# Tuning a nanobody against a bacterial thioredoxin

A phenylalanine in a loop near the N terminus was the landmark of this site on the target, a thiol reductase thioredoxin from Gammaproteobacteria. A nanobody covering that ring was mutated in steps, each made from and compared with the best design so far, called the reference. All structures were computed, and every change in binding described here is a prediction rather than a measurement.

Target sequence: MTTGYPDFNPDYRDDAPTIVDVEAWAGYAILEFGASWCGHCLSAEPVIKNVLVDHPQLPHIRIADGRGKKLGRLFRVKLWPTLILLKDGQEIMRLVRPTRIAEVSDLLAVI

Starting nanobody: EVQLVESGGGLVQAGGSLRLSCVASGIISSKHFMAWYRQPPGNERDWVATIIGSITYYADSVKGRFTVSRDNAKNTLYLQMNSLEPEDTATYYCWDYYHKIWGQGTLVTVSS

Computed backbone of the complex, before any changes:
């Protein structure tokens, strides 16, 4: 059990990795697509953080999505926020618009 | 078995620079997320910077002053720290997300 450390990338970031970058990654990571002004994203944030405090060393990258944002389109993101669990650069599960801690916990249960 | 050993810490005047090194005993890959964290005296361990491939992320408090990099041929992760402030005083740890291991830490003290 690890102590809770702050997430390394807590804000949505406009510059995103390319799909080639992502596909080369080893291990587990979470991509979260959304925007800081999105109401569903704001509502989901405490729910997501509640679970991820127990996984402080799981890479969690928040990516701004929207018009002209290629990575979100390649992952076919339709609603915000969308959390995508990657293993070795490949999507193994996703969670759309979480509202409950259990939903986020279930996403991570496959690790 | 992978072990990480940090070095390069020491006493430096405010405004100065240091470069920290984190040498891995096993192979570290550009495919692995790696990071620097720091623990100020009497405080929690805080995230500083993360690198994956050529992509870097920085905490707001160090952005523009610190640069994380890696030399995979040498199995080494670096942290270049410029314009150091007393608030940067901490033990600095490297972290390998893939192997889930910490280094032992290297102390940086920035005097006013």
């Amino acid at each position: 059990m690890t102590t809770g450390y702050p997430d390394f990338n807590p804000d949505y970031r406009d510059d995103a990795p390319t799909i080639v970058d992502v596909e080369a990654w080893a291990g587990y990571a979470i991509l979260e697509f959304g925007a800081s002004w999105c109401g569903h994203c704001l509502s989901a944030e405490p729910v997501i953080k509640n679970v991820l405090v127990d996984h402080p060393q799981l890479p969690h990258i928040r990516i701004a999505d929207g018009r002209g944002k290629k990575l979100g389109r390649l992952f076919r993101v339709k609603l915000w926020p969308t959390l995508i669990l990657l293993k070795d650069g490949q999507e193994i599960m996703r969670l759309v618009r979480p509202t409950r801690i259990a939903e986020v916990s279930d996403l991570l249960a496959v690790i | 078995e992978v072990q990480l050993v940090e070095s390069g810490g020491g006493l430096v005047q405010a405004g100065g620079s240091l470069r920290l090194s984190c040498v891995a005993s096993g192979i570290i890959s550009s495919k692995h997320f790696m990071a620097w964290y720091r623990q100020p005296p009497g405080n929690e361990r805080d995230w500083v910077a993360t690198i994956i491939g050529s992509i870097t992320y920085y905490a707001d408090s160090v952005k523009g002053r610190f640069t994380v990099s890696r030399d995979n041929a040498k199995n080494t992760l670096y942290l270049q720290m410029n314009s150091l402030e007393p608030e940067d005083t901490a033990t600095y740890y490297c972290w390998d997300y893939y192997h889930k291991i910490w280094g032992q830490g290297t102390l940086v003290t920035v005097s006013s």

At the start, the target's Phe8 was met by the binder's Trp47 in the framework, Thr50 and Tyr57 in the second binding loop (CDR2), and Tyr97 in CDR3. The target's Trp25 lay against the binder's Phe33 in CDR1 and Ile52 in CDR2.

## Step 1: T50D and Y98W

The binder's Thr50, which touched target Phe8, became aspartate, and its Tyr98 in CDR3, which rested on target Ala26 and Gly27, became tryptophan. The pair was predicted to impair binding severely. The variant could not be placed reliably on the target. A charge beside a nonpolar ring and a bulkier side chain against the loop were both plausible causes.

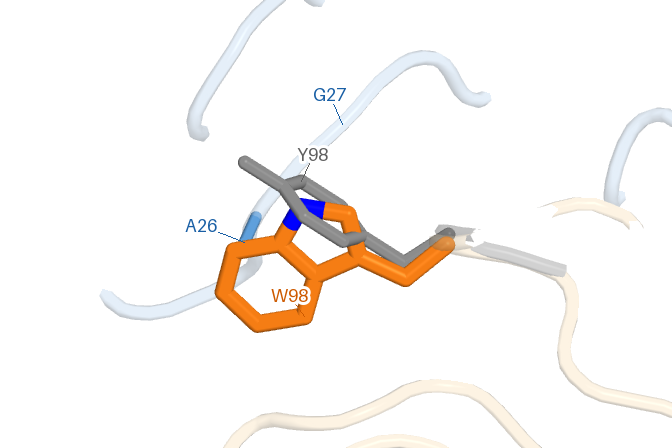
Y98W laid onto the reference pose, with the old side chain in gray, the new one in orange, and target Ala26 and Gly27 in blue. Here and below, any dashes link polar atoms that lie close in one sampled model; the description keeps to bonds found in a majority of the models.

## Step 2: Y98D

Aspartate alone replaced the binder's Tyr98, the ring lying over target Ala26 and Gly27. Predicted affinity decreased sharply, and no dependable binding geometry emerged. Alanine and glycine leave the backbone accessible to a flat ring, and a short, charged side chain probably could not cover that surface.

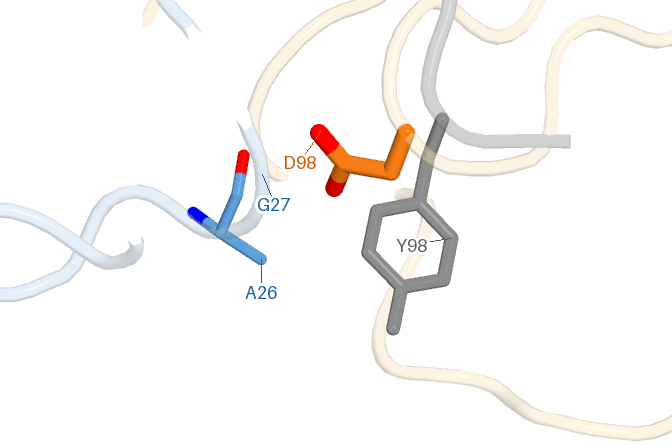
Y98D beside target Ala26 and Gly27.

## Step 3: F33Y and T56Q

The binder's Phe33, seated among target Trp25, Ala29, Pro59 and Ile61, became tyrosine. Its Thr56 in CDR2, whose backbone hydrogen-bonded to target Arg13, became glutamine. The result was a large predicted loss, with no trustworthy model of the complex. Burying a hydroxyl in a nonpolar pocket may have been costly, although the two mutations were not separated.

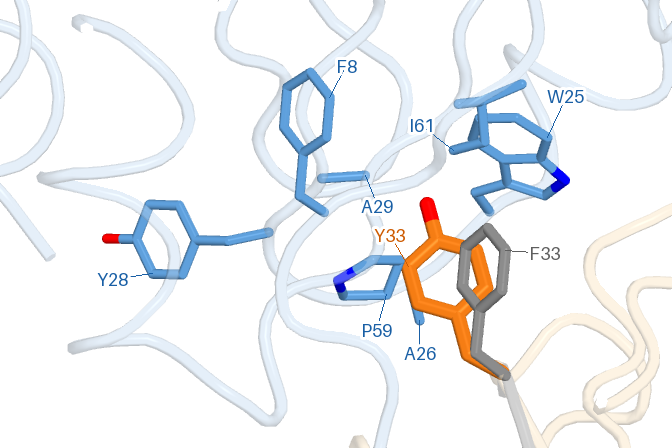
F33Y among target residues including Trp25, Ala29, Pro59 and Ile61.

## Step 4: K31V

In CDR1, Lys31 leaned on target Ala24 and shared a backbone hydrogen bond with target Ala26. Replacing it with valine was predicted to impair binding greatly. The nanobody's position became uncertain. Valine branches close to the backbone and lacks lysine's reach, so it may have fitted this spot poorly.

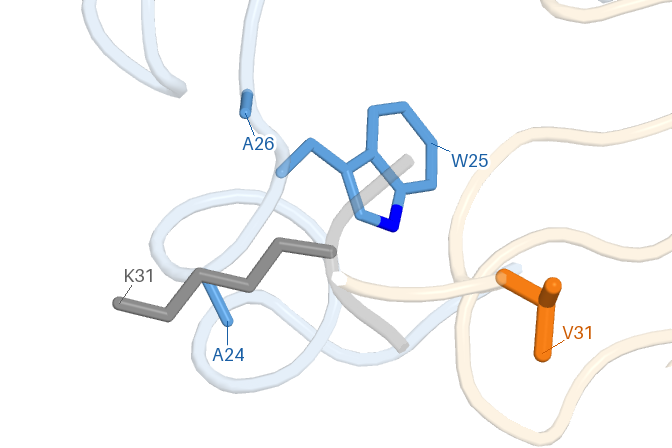
K31V laid onto the reference pose, near target Ala24, Trp25 and Ala26.

## Step 5: K31D and Y57F

Aspartate replaced the binder's Lys31, next to target Ala24 and Ala26, while phenylalanine replaced its Tyr57, which touched target Phe8, Arg13 and Ile61. A large predicted loss followed. Asp31 kept the lysine's contacts, whereas Phe57 no longer reached target Phe8. The reversed charge, the missing hydroxyl or both could have been responsible.

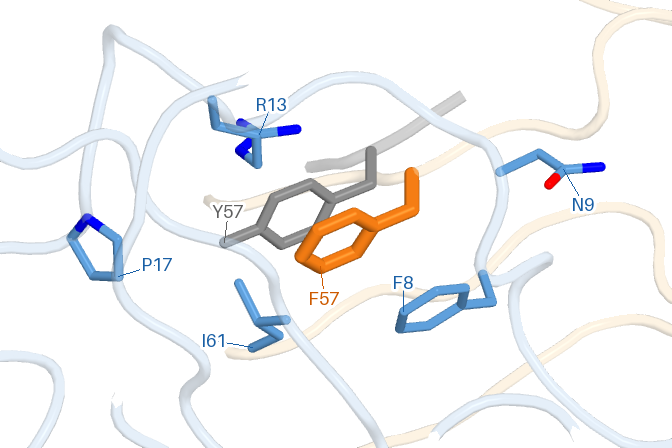
Y57F with target residues including Phe8, Arg13 and Ile61.

## Step 6: F33Y and I55F

Tyrosine again replaced the binder's Phe33 in the pocket beside target Trp25, and Ile55 in CDR2, which lay against target Pro17 and Asp21, became phenylalanine. Predicted affinity decreased steeply, and the complex had no convincing arrangement. Both variants carrying Tyr33 had now behaved alike, which cast suspicion on the hydroxyl without isolating it.

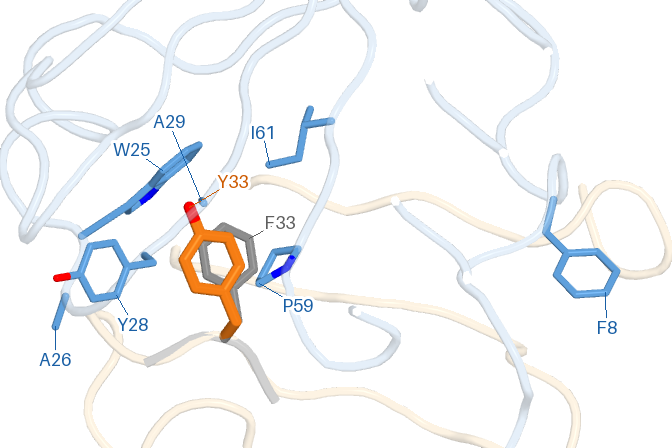
F33Y in the pocket lined by target Trp25, Ala29, Pro59 and Ile61.

## Step 7: I52M

The binder's Ile52, in contact with target Trp25, was changed to methionine. This was predicted to impair binding markedly. Met52 still touched that tryptophan, as the binder's Lys31 now did, but its Ile55 left target Asp21. A likely repulsion between binder Asp60 and target Asp11 also disappeared. These mixed changes did not explain so large an effect.

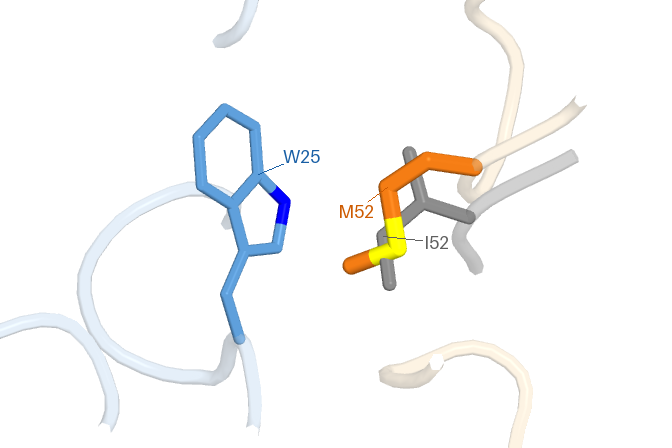
I52M against target Trp25.

## Step 8: K31A

The binder's Lys31, beside target Ala24 and Ala26, was trimmed to alanine. The predicted loss was large. Ala31 preserved the backbone hydrogen bond but touched target Trp25 instead of Ala24, and the binder's Tyr57 came away from target Phe8. The hydrogen bond was apparently not enough, and the lysine's length or charge seemed to matter too.

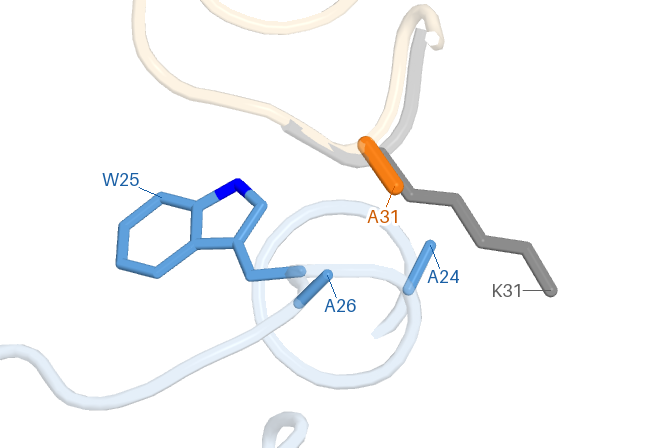
K31A alongside target Ala24, Trp25 and Ala26.

## Step 9: I55V and Y97D

Valine replaced the binder's Ile55 at target Pro17 and Asp21, and aspartate replaced its Tyr97, which contacted target Phe8, Gln57 and Pro59. Predicted affinity decreased greatly, leaving no reliable structure to inspect. Trading a well-packed ring for a charge was the likelier cause, though the shorter side chain at binder position 55 may have contributed.

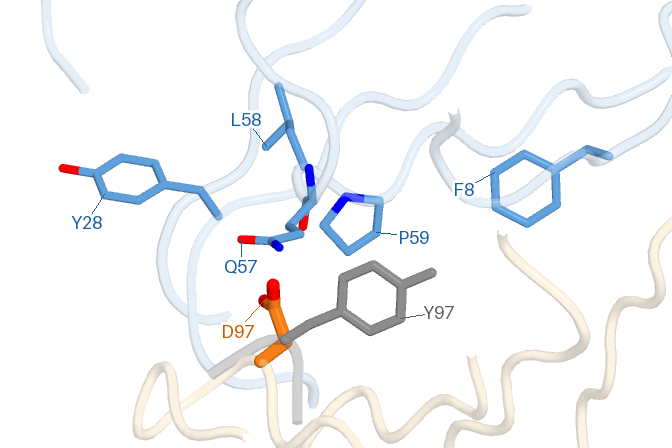
Y97D near target residues including Phe8, Gln57 and Pro59.

## Step 10: Y57F

The sole mutation here removed the hydroxyl of the binder's Tyr57, a neighbor of target Phe8, Arg13 and Ile61. It was predicted to impair binding. Phe57 held on to target Arg13 and Ile61 but lost Phe8, suggesting that the hydroxyl supplied useful reach or polarity. The predicted loss was smaller than in step 5, so K31D had probably added harm there.

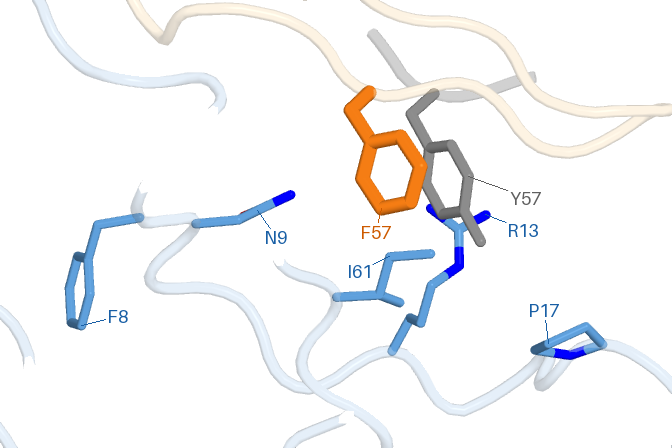
Y57F facing target Phe8, Arg13 and Ile61.

## Step 11: T50V and Y97F

The binder's Thr50, on target Phe8, became valine, and its Tyr97, on target Phe8, Gln57 and Pro59, became phenylalanine. Together they gave a predicted gain, and this variant became the reference.

Both new residues kept the old contacts, and the binder's Tyr57 additionally reached target Pro10. Each mutation eliminated a hydroxyl while largely preserving shape, which plausibly lowered the cost of stripping water from the surface around target Phe8. Neither could be credited alone.

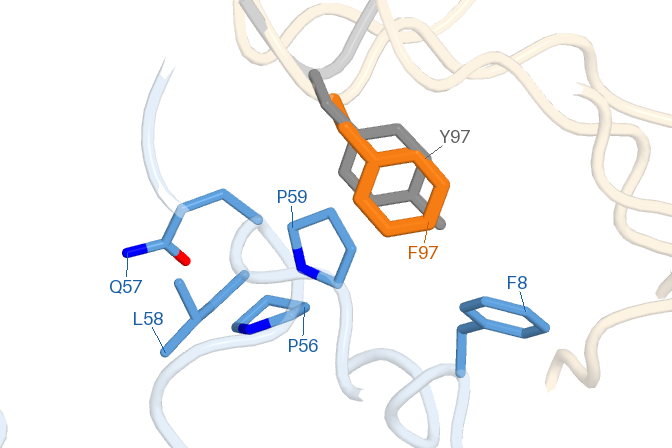
Y97F with target residues including Phe8, Gln57 and Pro59.

## Step 12: I52G and Y57F

With Val50 and Phe97 carried forward, the binder's Ile52 at target Trp25 became glycine, and its Tyr57 at target Phe8, Pro10, Arg13 and Ile61 became phenylalanine. Predicted affinity decreased. Gly52 only grazed the tryptophan, while Phe57 this time kept all of the tyrosine's partners. The binder's Ile55 traded target Asp21 for Arg13, and its Ser54 hydrogen-bonded to that aspartate. The new bond apparently did not make up for the missing side chain and hydroxyl.

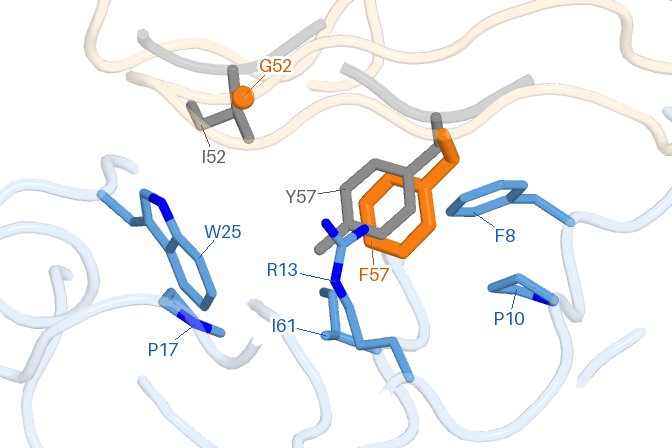
Y57F and I52G with target residues including Phe8, Pro10, Arg13, Trp25 and Ile61.

## Step 13: F33W and Y57D

The binder's Phe33, now touching target Trp25, Pro59 and Ile61, was enlarged to tryptophan, and its Tyr57, spanning target Phe8, Pro10, Arg13 and Ile61, became aspartate. A heavy predicted loss resulted.

Trp33 added a contact with target Ala29, but Asp57 merely brushed target Pro10 and Arg13. The nanobody shifted, its Val50 and Phe97 both losing target Phe8 and its Ile55 moving from target Asp21 to Arg13. Either an overfilled pocket or the missing tyrosine ring could have displaced it.

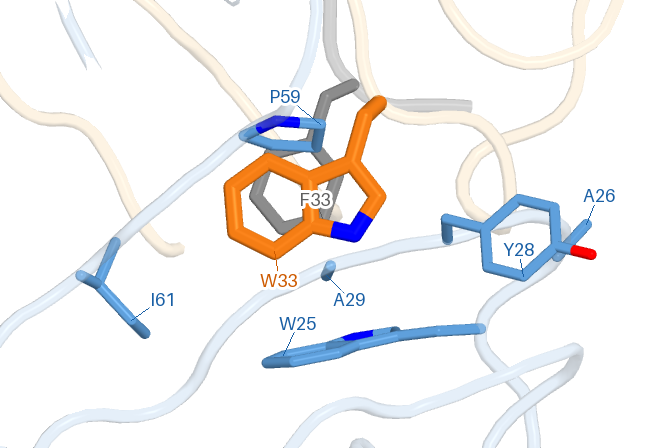
F33W among target Trp25, Ala29, Pro59 and Ile61.

## Step 14: F33V

Valine took the place of the binder's Phe33 against target Trp25, Pro59 and Ile61. The mutation was predicted to impair binding strongly. Val33 made no lasting contact with the target. In CDR2, Ile52 took over target Ile61 from Tyr57, and Ser54 bonded to target Asp21 as Ile55 left it. Valine is nonpolar, but it was probably too short to fill the pocket.

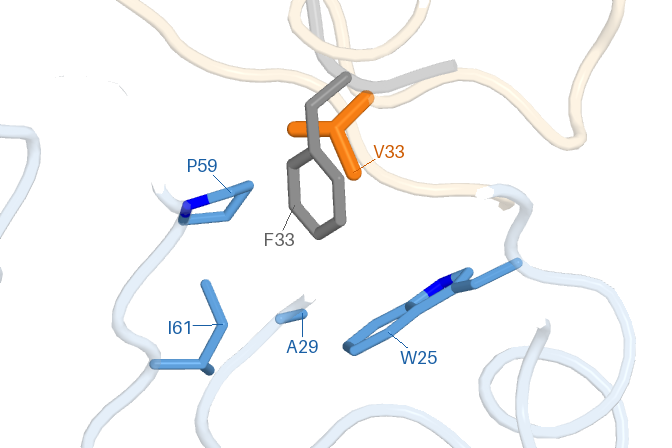
F33V facing target Trp25, Ala29, Pro59 and Ile61.

## Step 15: K100I

In CDR3, Lys100 rested against target Gln57 and was mutated to isoleucine. Predicted affinity increased, making this design, with Val50, Phe97 and Ile100, the reference. Ile100 touched the same glutamine, so the contacts alone offered no explanation. A compact, uncharged side chain may have settled there at a lower cost in mobility and hydration.

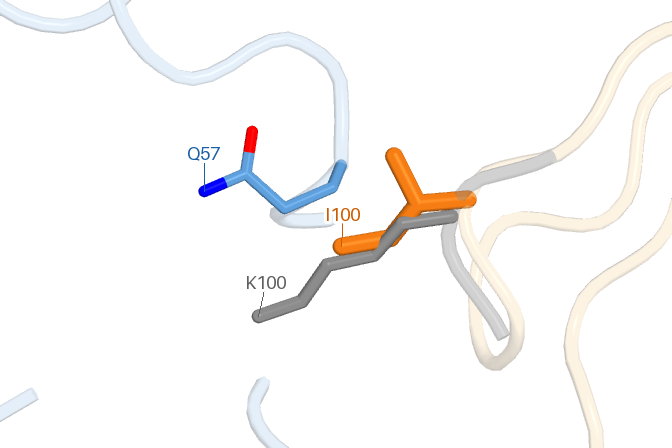
K100I next to target Gln57.

## Step 16: K31S and F97Y

Serine replaced the binder's Lys31 at target Ala24 and Ala26, and its Phe97, at target Phe8, Gln57 and Pro59, reverted to tyrosine. The combination brought a large predicted loss. Ser31 had no stable partner, Tyr97 retained only target Pro59, and the binder's Trp95 moved from target Gln57 to Pro6. Earlier steps made both mutations plausible contributors.

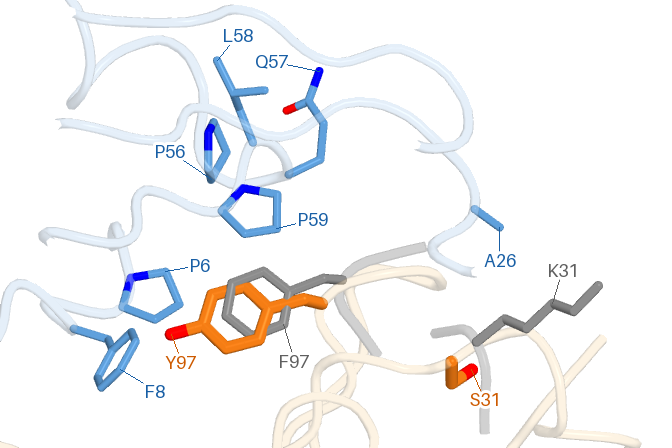
F97Y and K31S with target residues including Phe8, Ala26, Gln57 and Pro59.

## Step 17: Y57W

Tryptophan was substituted for the binder's Tyr57, which lay across target Phe8, Pro10, Arg13 and Ile61. Predicted affinity was essentially unchanged, and the reference kept its tyrosine. Trp57 met the same residues, while binder Asp60 came close to the like-charged target Asp11. Tyrosine and tryptophan both exceed phenylalanine in size and carry a polar group, which may be why either suited this position.

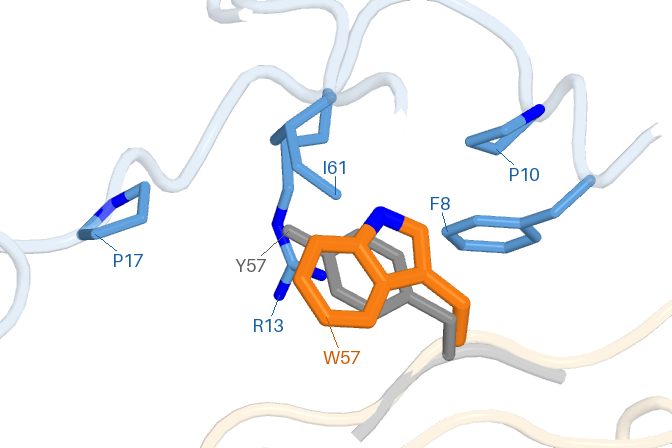
Y57W with target Phe8, Pro10, Arg13, Pro17 and Ile61.

## Step 18: I52V and Y98K

The binder's Ile52, on target Trp25, was shortened to valine, and its Tyr98, on target Ala26 and Gly27, became lysine. These mutations were predicted to impair binding. Val52 still reached the tryptophan, but Lys98 found no consistent contact, and the binder's Trp95 slid from target Gln57 to Pro56. In line with step 2, removal of the ring was the likelier cause, although valine could have shared the blame.

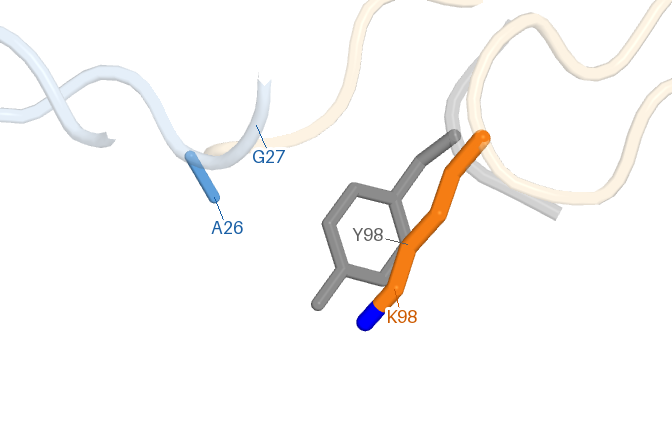
Y98K beside target Ala26 and Gly27.

## Step 19: F97T

The binder's Phe97, which bridged target Phe8, Gln57 and Pro59, became threonine. Predicted affinity decreased by a wide margin. Thr97 touched only target Pro59. The binder's Trp47 lost target Pro10 and its Ile55 lost target Asp21, while its Lys31 gained packing against target Trp25 and Ala26. A small polar side chain probably could not span the space that the ring had filled.

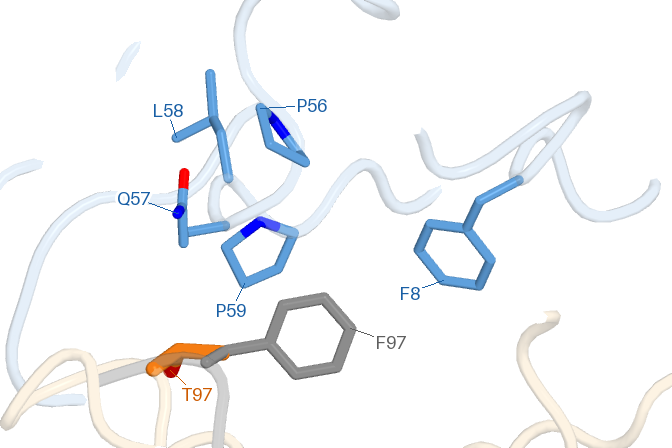
F97T near target residues including Phe8, Gln57 and Pro59.

## The resulting design: T50V, Y97F and K100I

The best design overall was the reference established in step 15. Its three mutations together were predicted to improve binding over the starting nanobody, and its interface was modelled with confidence.

Final sequence: EVQLVESGGGLVQAGGSLRLSCVASGIISSKHFMAWYRQPPGNERDWVAVIIGSITYYADSVKGRFTVSRDNAKNTLYLQMNSLEPEDTATYYCWDFYHIIWGQGTLVTVSS

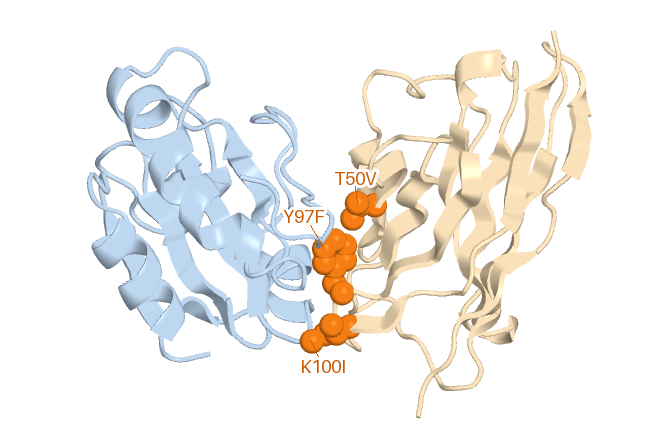
The whole final complex, with the target in pale blue, the binder in pale orange, and the side chains from T50V, Y97F and K100I as orange spheres.

## What this target wants from a binder

The predictions favored close, largely nonpolar packing around the target's Phe8 and Trp25. Target Phe8 was best enclosed by the binder's Trp47, Val50, Phe97 and a large aromatic residue with a polar group at position 57, either tyrosine or tryptophan. Beside target Trp25, they favored phenylalanine at binder position 33 and isoleucine at 52. Around these patches, the preferred binder residues were Lys31 at target Ala24 and Ala26, Tyr98 over target Ala26 and Gly27, and the nonpolar Ile100 at target Gln57. The binder's Ile55 and Thr56 also made contacts, but neither was mutated alone.

The predictions argued against replacing the binder's interface rings with small or charged residues, shortening its Lys31, or removing the hydroxyl of its Tyr57. Aspartate at binder position 50 and larger rings at 33 also looked unfavorable, though they appeared only in paired mutations. The predicted gains came from keeping existing contacts while making the side chains behind them less polar.